Nanobody substitutions against Rab-34

The target is Ras-related protein Rab-34.

Target sequence: MNILAPVRRDRVLAELPQCLRKEAALHVRKDFHPRVTCACQEHRTGTVGFKISKVIVVGDLSVGKTCLINRFCKDTFDKNYKATIGVDFEMERFEVLGVPFSLQLWDPAGQERFKCIASTYYRGAQAIIIVFNLNDVASLEHTRQWLADALKENDPASVLLFLVGSKKDLSTPAQYALMEKDALKVAQEIKAEYWAVSSLTGENVREFFFRVAALTFEANVLAELEKSGARRIGDVVRECLSGRGWQGARGPSGPCCTSVPCFFRHQQ

Starting nanobody, numbered sequentially along the chain: QLQLVESGGGLVQAGGSMRLSCAASGTLDYKVMGWHRQAPGKQRELVAKIFSFVPQYDDSVKGRFTISRDNTKNTVYLQMNSLKVEDTAVYYCAAWVRYYGVTTYWGQGTQVTVSS

The two are predicted to dock like this:
């Protein structure tokens, strides 16, 4: 359709959402990588935008994967279209740093009951959400095998991992505290970012998916810049650094995107 | 400031076994560890990598090589069994940062020579 609904105001992201627990987080930064911010602001790569991140959800049948996705995506229309391709997924639109972005959430829709999920389900994921039930220790232990299966078709060097404890509403504070200790250990072992959510109450659901969207967006932009940089890395580096007045930019040949320098690494 | 130090290389007869070790002098949190090799006149190629407890292998070494990781010692091991002359190469330990694009840290390499 040529007329798209506006992106919801709460799906416009200008900075990274916080992690839930610093002890098991991919990182604790509040700002996007400087190269991502610079690229989105300047629009010079032509490759930033129109990004879709495939995010797969895995875990035991009873952990509430579909409920989690539906709680976040409840207002998404056209659910019947996805069934014609043999896999359930939902699309959620965002605007991140002024760039249109879509999060594509894949749901095995009960296929895990037969213990035979097709390799096409796993292939090409930018993030893997491993769900366990906060009230079922066995589902936490099974997350290791779910990770192993998902990584058969994905590169662990590039895919983002999230460990999500569902059904937080069913735990007393004491029960949750005990399970959280175990979940943090598993998250650290598998190098995943830990979240605890309730699809019933909505607790942490929006915050979690906003975090997933922001982190997968950042990773996609960085990957695209690296691909473009293979052909033009000297130009991008020269333009950002020459705004600092230290190199060939003293001559008239060195344009810079701004007088404010762009950094390729962490800030000084 | 991550440094990778390999050990265990050398000369071995075909059919023999050898174990390579790679010790890291920095944090390995959220890093993939692995081994590449480079035979004379060839490009450096992946042999095996491990993330947490999940290994991945190149098809040419499946069933013969085993990668393992001891996070308490910040050490990755490559057990090489049923070695072939074709396995002769310089073996490099590597660590990859999963996040913020690919930043690869390399060891200095250790020679493995398989004689017939």
């Amino acid at each position: 359709m040529n007329i798209l609904a506006p992106v919801r105001r709460d799906r416009v992201l200008a900075e990274l959402p916080q992690c839930l627990r610093k002890e098991a987080a991919l990182h604790v930064r509040k700002d996007f990588h400087p190269r991502v911010t610079c690229a989105c602001q300047e629009h010079r790569t032509g490759t930033v935008g129109f990004k879709i991140s495939k995010v797969i959800v895995v875990g035991d049948l009873s952990v509430g994967k579909t409920c989690l996705i539906n709680r976040f995506c409840k207002d998404t229309f056209d659910k019947n279209y996805k069934a014609t391709i043999g896999v359930d997924f939902e699309m959620e639109r965002f605007e991140v740093l002024g760039v249109p972005f879509s999060l594509q959430l894949w749901d095995p829709a009960g296929q895990e009951r037969f213990k035979c999920i097709a390799s096409t389900y796993y292939r090409g994921a930018q993030a893997i959400i491993i769900v366990f039930n906060l009230n079922d220790v066995a589902s936490l232990e099974h997350t290791r095998q779910w990770l192993a299966d998902a990584l058969k078709e994905n590169d662990p060097a590039s895919v983002l991992l999230f460990l999500v404890g569902s059904k937080k509403d069913l735990s007393t504070p004491a029960q949750y505290a005990l399970m959280e200790k175990d979940a943090l250990k598993v998250a650290q072992e598998i190098k995943a970012e830990y979240w605890a959510v309730s699809s019933l109450t909505g607790e942490n659901v929006r915050e979690f998916f906003f975090r997933v969207a922001a982190l997968t967006f950042e990773a996609n932009v960085l990957a695209e810049l690296e691909k473009s940089g293979a052909r033009r890395i000297g130009d991008v580096v020269r333009e950002c650094l020459s705004g600092r007045g230290w190199q060939g930019a003293r001559g008239p040949s060195g344009p810079c995107c701004t007088s404010v320098p762009c950094f390729f690494r962490h800030q000084q | 400031q991550l440094q990778l130090v390999e050990s265990g290389g050398g000369l071995v007869q075909a059919g023999g076994s050898m174990r390579l070790s790679c010790a890291a002098s920095g944090t390995l949190d959220y890093k993939v560890m692995g081994w590449h090799r480079q035979a004379p006149g060839k490009q450096r190629e992946l042999v095996a990598k491990i993330f947490s407890f999940v290994p991945q292998y190149d098809d040419s070494v499946k069933g013969r090589f085993t990668i393992s990781r001891d996070n308490t010692k910040n050490t990755v091991y490559l057990q090489m069994n049923s070695l072939k002359v074709e396995d002769t190469a310089v073996y490099y330990c590597a660590a990859w940062v999963r996040y913020y694009g690919v930043t690869t840290y390399w060891g200095q390499g250790t020679q493995v020579t398989v004689s017939s």

All the structures and outcomes described here are computed predictions, and none has been measured in an experiment.

What does V54Y do in the nanobody's CDR2? The variant ranks about level with the starting design, which stays in place. Val54 rests against the target's helix residues Ala148 and Leu151. Tyrosine keeps both, adds Leu147 and hydrogen-bonds to the Arg144 backbone, but the pose shifts, which may offset those gains.

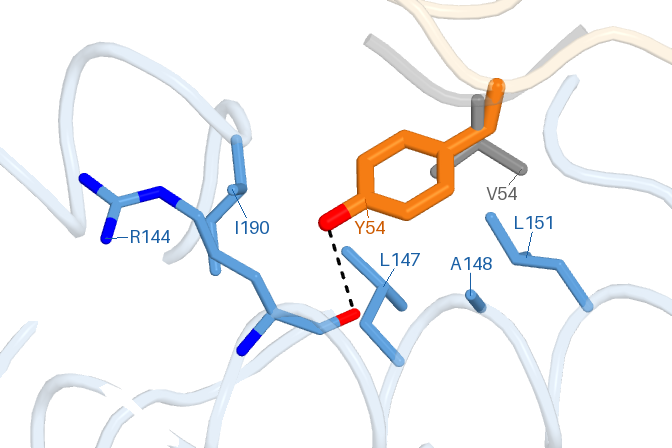
V54Y, with the old side chain in gray, the new one in orange and target residues, including Arg144, Leu147, Ala148 and Leu151, in blue. Here and below, any dashes link polar atoms that lie close in one sampled model; a bond that most other predictions lack is treated as absent in the text.

How do F51N in CDR2 and Y99L in CDR3 fare together? The rank is essentially unchanged, and neither is kept. Phe51 sits against the target's Leu151, Pro156, Leu161, Ile190 and Lys191, a largely nonpolar patch that asparagine only grazes. Leu99 loses the faint contact Tyr99 makes with target His27 and Arg29. The contacts do not explain why so much packing can go without a penalty.

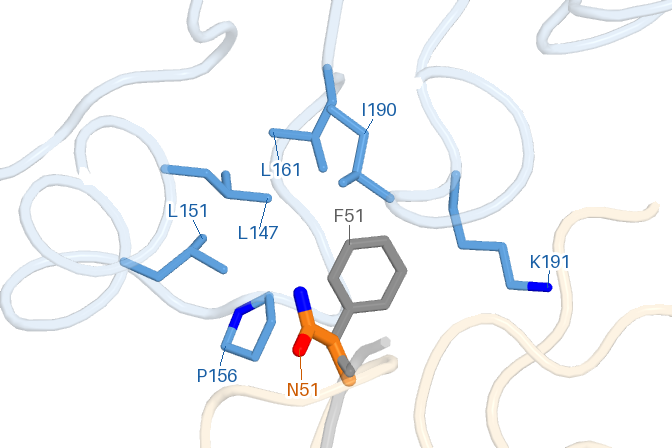
F51N among target Leu151, Pro156, Leu161 and Ile190.

What follows from S52A in CDR2? It gives a poorer predicted binder than the starting design. Ser52 hydrogen-bonds to the backbone of target Glu189, and alanine has no hydroxyl to offer. That is a plausible cause, though the variant cannot be placed reliably on the target.

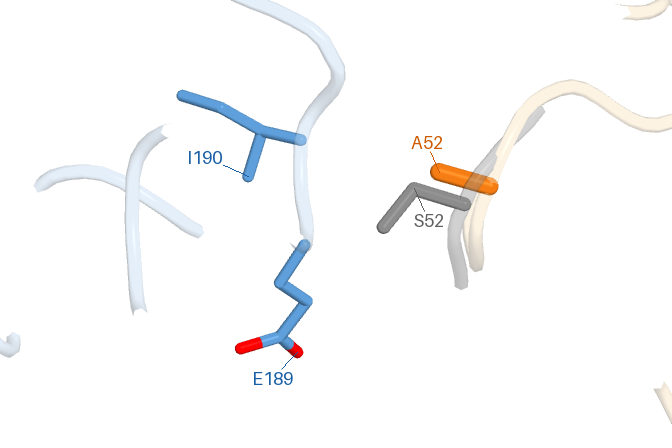
S52A beside target Glu189 and Ile190.

And S52K, at the same position? This too ranks lower, and its pose is uncertain. Lysine might seem a good partner for target Glu189, but serine's bond is to the backbone, and a long, charged side chain probably cannot reproduce that close approach.

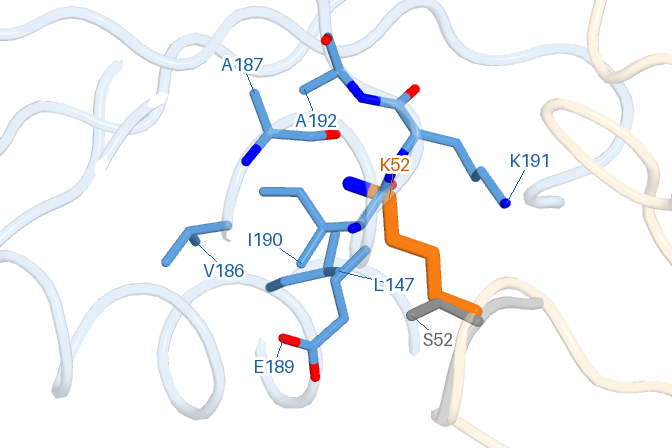
S52K, laid onto the earlier design's pose, near target Glu189, Ile190 and Lys191.

What happens with Y100R in CDR3? The variant is a far better predicted binder and becomes the best design so far. Tyr100 lies against the target's loop residues Arg29 and His33. Arginine keeps these neighbors, reaches His27, hydrogen-bonds to the Asp31 backbone and forms a salt bridge with Glu218 on a target helix. These links appear to outweigh having the positive charge of Arg29 close by.

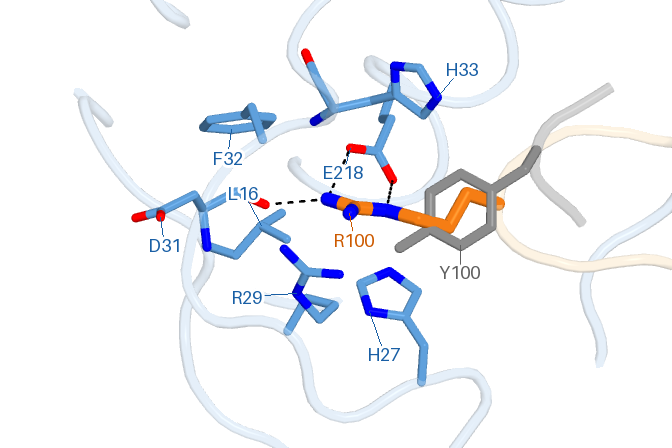
Y100R with target His27, Arg29, Asp31, His33 and Glu218.

With Arg100 in place, what does V102S do in CDR3? It ranks lower than the best design so far. Val102 contacts target Ala157 and Ser158, whereas serine hydrogen-bonds to target Glu226. Other CDR3 contacts change too: among several exchanges, the binder's Arg98 loses its bond to the Ser158 backbone, and Arg100 no longer leans on target Arg29. The new polar contacts apparently do not repay this rearrangement.

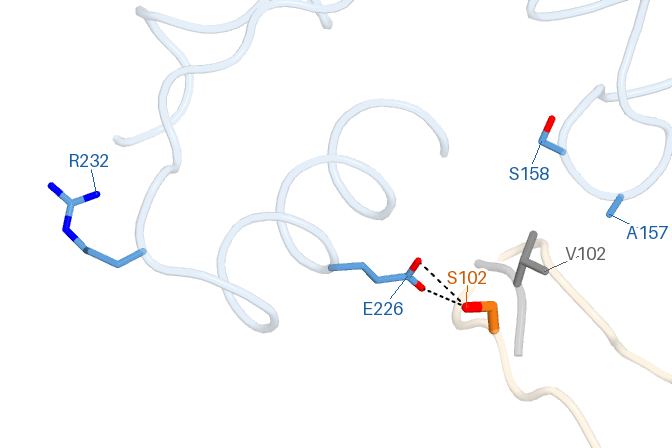
V102S with target Ala157, Ser158 and Glu226.

How does F51M compare? It ranks far lower. In the best design so far, Phe51 meets the target's Leu147, Leu151, Pro156, Leu161, Ile190 and Lys191. Methionine is also hydrophobic but may fit this patch poorly; with no dependable pose for the variant, the cause remains open.

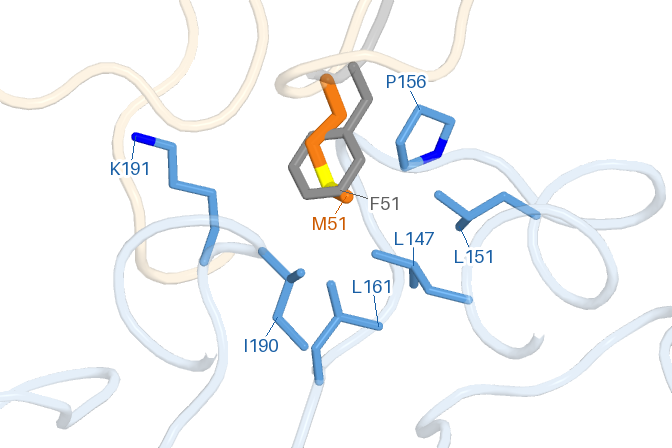
F51M among target Leu147, Leu151, Pro156 and Ile190.

What about F51I? This is also a far poorer predicted binder, again with no trustworthy placement. Isoleucine branches next to the backbone, which may be awkward where the phenylalanine ring sits. Hydrophobic character alone does not seem to be enough here.

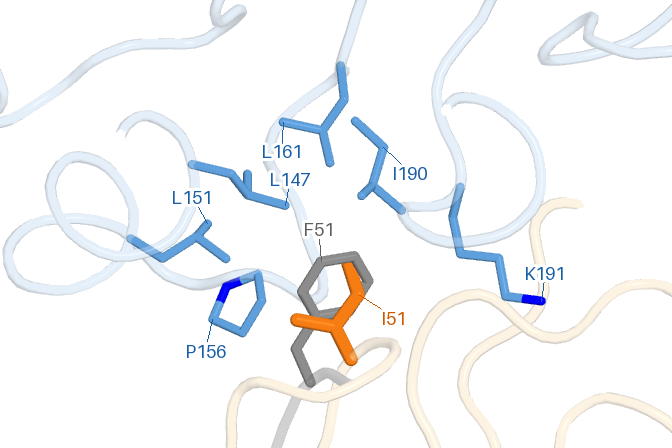
F51I among target Leu151, Pro156, Leu161 and Ile190.

What comes of pairing F51L with Y99D? The variant ranks far higher, and both substitutions join Arg100 in the best design so far. Leu51 covers less of the target than phenylalanine but retains Leu151, Pro156 and Ile190. Where Tyr99 only brushes target His27 and Arg29, Asp99 forms a salt bridge with Arg29, perhaps also easing the repulsion between that residue and the binder's Arg100. The gain comes despite framework Arg69 lying near the like charge of target Lys191. Neither substitution is tested alone, so the credit belongs to the pair.

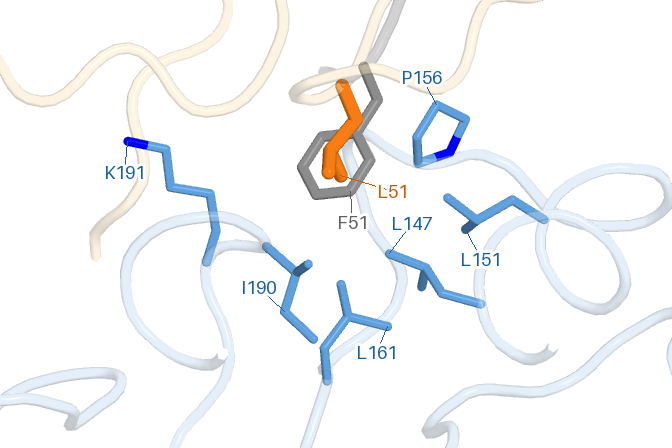
F51L among target Leu151, Pro156 and Ile190.

What is the effect of G101W in CDR3? It makes a poorer predicted binder. Gly101 scarcely reaches target Leu222, while tryptophan lies against target Arg29 and His33 and hydrogen-bonds to the latter. The pose shifts, however, and the binder's Leu51, Arg100 and Val102 lose contact with Ile190, His33 and Ala157, respectively. The large ring seems to win its contacts at the expense of existing ones.

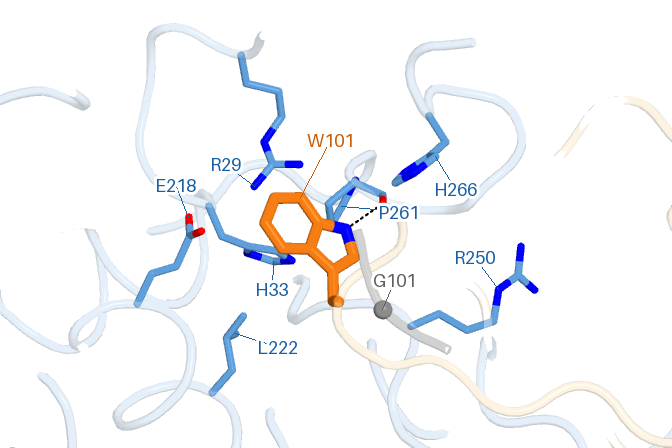
G101W with target Arg29, His33 and Leu222.

How does Y30P in CDR1 turn out? It ranks higher and is carried forward. Tyrosine and proline both make only glancing contact with target Lys191, so the contacts do not account for the gain. Proline restricts the backbone and might steady the loop in a useful shape.

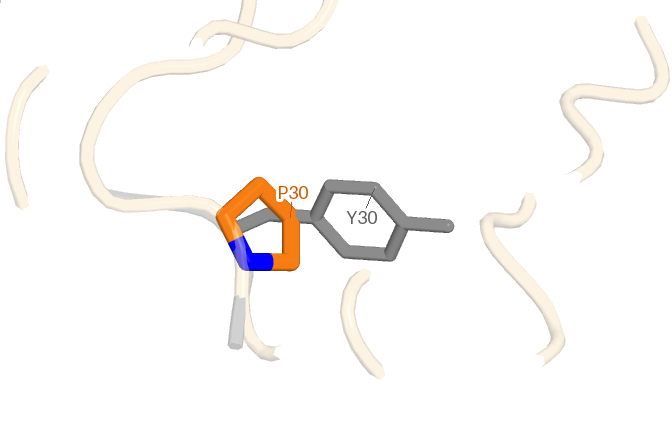
Y30P, with no target residue close enough to be drawn.

What if S52R and R100D are made together? The result is a far poorer predicted binder than the best design so far, and its pose is unresolved. It gives up both the serine that bonds to the target's Glu189 backbone and the arginine that pairs with target Glu218, which aspartate would be expected to repel. Either change could contribute to the drop.

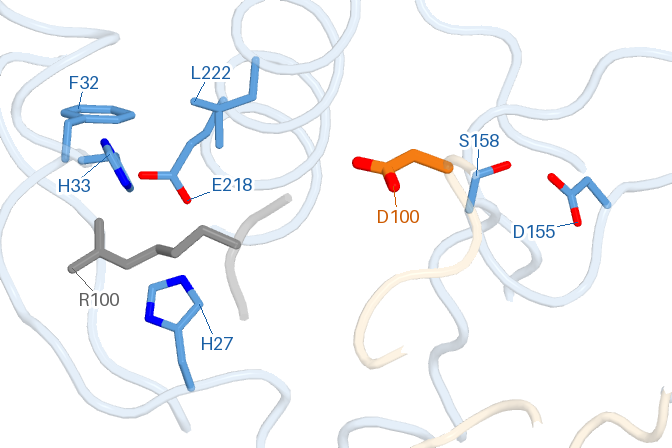
R100D, laid onto the earlier design's pose, near target His27, His33 and Glu218.

Where does F53R in CDR2 leave the design? It ranks lower. Phe53 lies against target Arg144, Glu189 and Ile190. Arginine gains a salt bridge with Glu189 but brings its charge close to Arg144, and the binder's Val54 loses touch with target Leu147. A neutral ring probably suits this mixed-charge surface better.

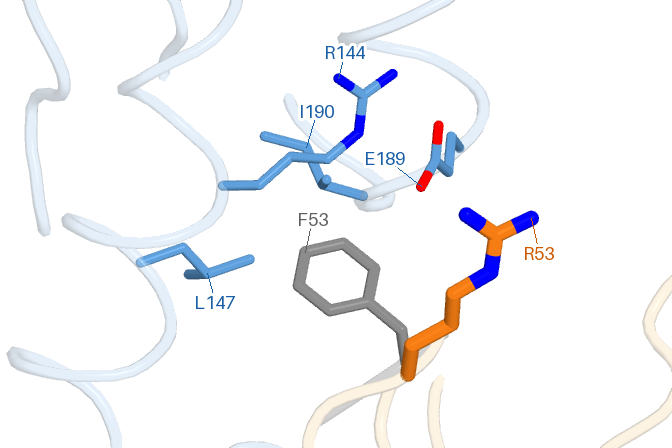
F53R with target Arg144, Leu147, Glu189 and Ile190.

How does V102I fare? The variant ranks about the same, so valine stays. In the best design so far, Val102 touches target Ala157, while isoleucine touches the adjacent Ser158 instead. Taken with the serine variant, this suggests that the position prefers a nonpolar side chain and tolerates a little extra size.

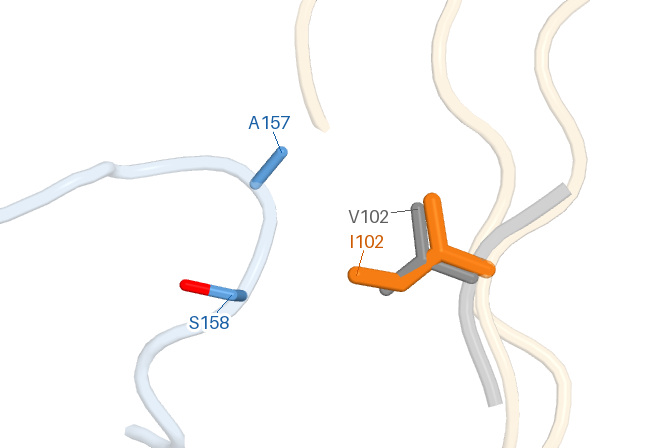
V102I beside target Ala157 and Ser158.

What do L51P and Q56D do together in CDR2? They rank far lower. Pro51 keeps target Pro156 but trades Ile190 for Leu151. Gln56 hydrogen-bonds to the backbones of target Leu151 and Asn154 and rests on Pro156, whereas the shorter Asp56, lacking the amide donor, makes no lasting contact. The binder's Lys49 also loses its salt bridge with target Asp155, and Val54 loses packing. Much of the CDR2 contact network appears to loosen, though the share due to each substitution is unknown.

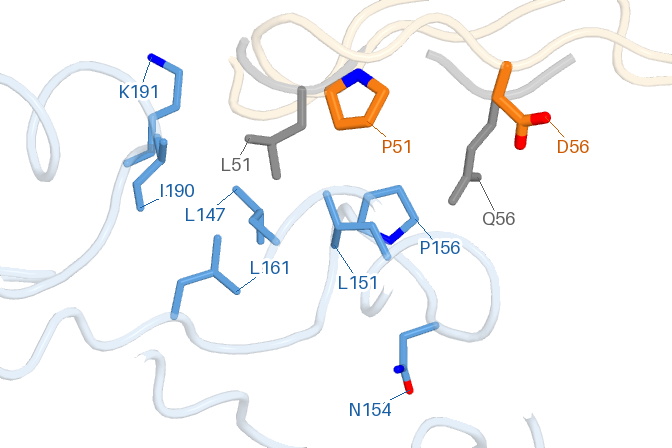
L51P and Q56D with target Leu151, Asn154, Pro156 and Ile190.

What does R100K do? It gives a poorer predicted binder. Lysine keeps the positive charge but contacts only target His33, losing the Glu218 salt bridge, the Asp31 backbone bond and the packing against His27 and Arg29. The site seems to need arginine's reach and its broad hydrogen-bonding group as well as its charge.

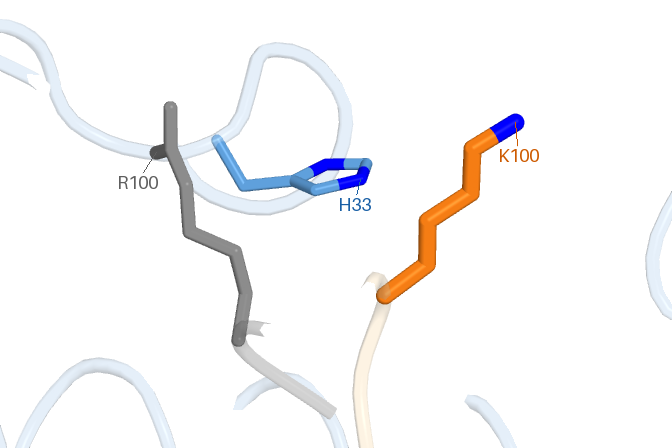
R100K beside target His33, with the old binder laid onto the new pose.

The best design overall carries Y30P, F51L, Y99D and Y100R, and is a far better predicted binder than the starting nanobody.

Its sequence: QLQLVESGGGLVQAGGSMRLSCAASGTLDPKVMGWHRQAPGKQRELVAKILSFVPQYDDSVKGRFTISRDNTKNTVYLQMNSLKVEDTAVYYCAAWVRDRGVTTYWGQGTQVTVSS

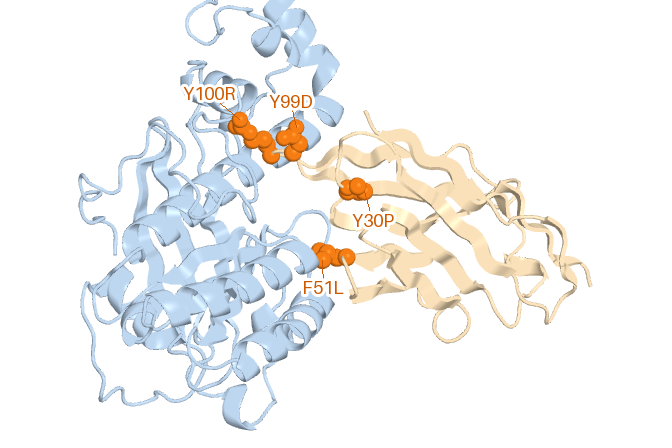
The whole final complex, with the target in pale blue, the binder in pale orange and the side chains that differ from the start as orange spheres.

Against Rab-34, the predictions favor an interface carried mainly by CDR2 and CDR3. In CDR3 they favor arginine at 100, linking the target's loop around Asp31 to Glu218, and a modest nonpolar residue, valine or isoleucine, at 102. Aspartate at 99, facing target Arg29, is favored in combination with leucine at 51, which rests on target Pro156 and Ile190.

Elsewhere in CDR2, they favor serine at 52 for the target's Glu189 backbone and phenylalanine over arginine at 53, while 54 accepts valine or tyrosine. The backbone bonds made by Gln56 and the salt bridge made by Lys49 look worth preserving, though neither is tested alone. In CDR1, proline is preferred at 30, between Asp29, which pairs with target Lys191, and Lys31, which bonds to the target backbone at Pro156 and Val159.

The predictions argue against alanine or lysine at binder position 52, tryptophan at 101, serine at 102, and the pairs S52R with R100D and L51P with Q56D. They also caution against assuming that similar side chains are interchangeable: lysine does not stand in for arginine at 100, nor methionine or isoleucine for phenylalanine at 51.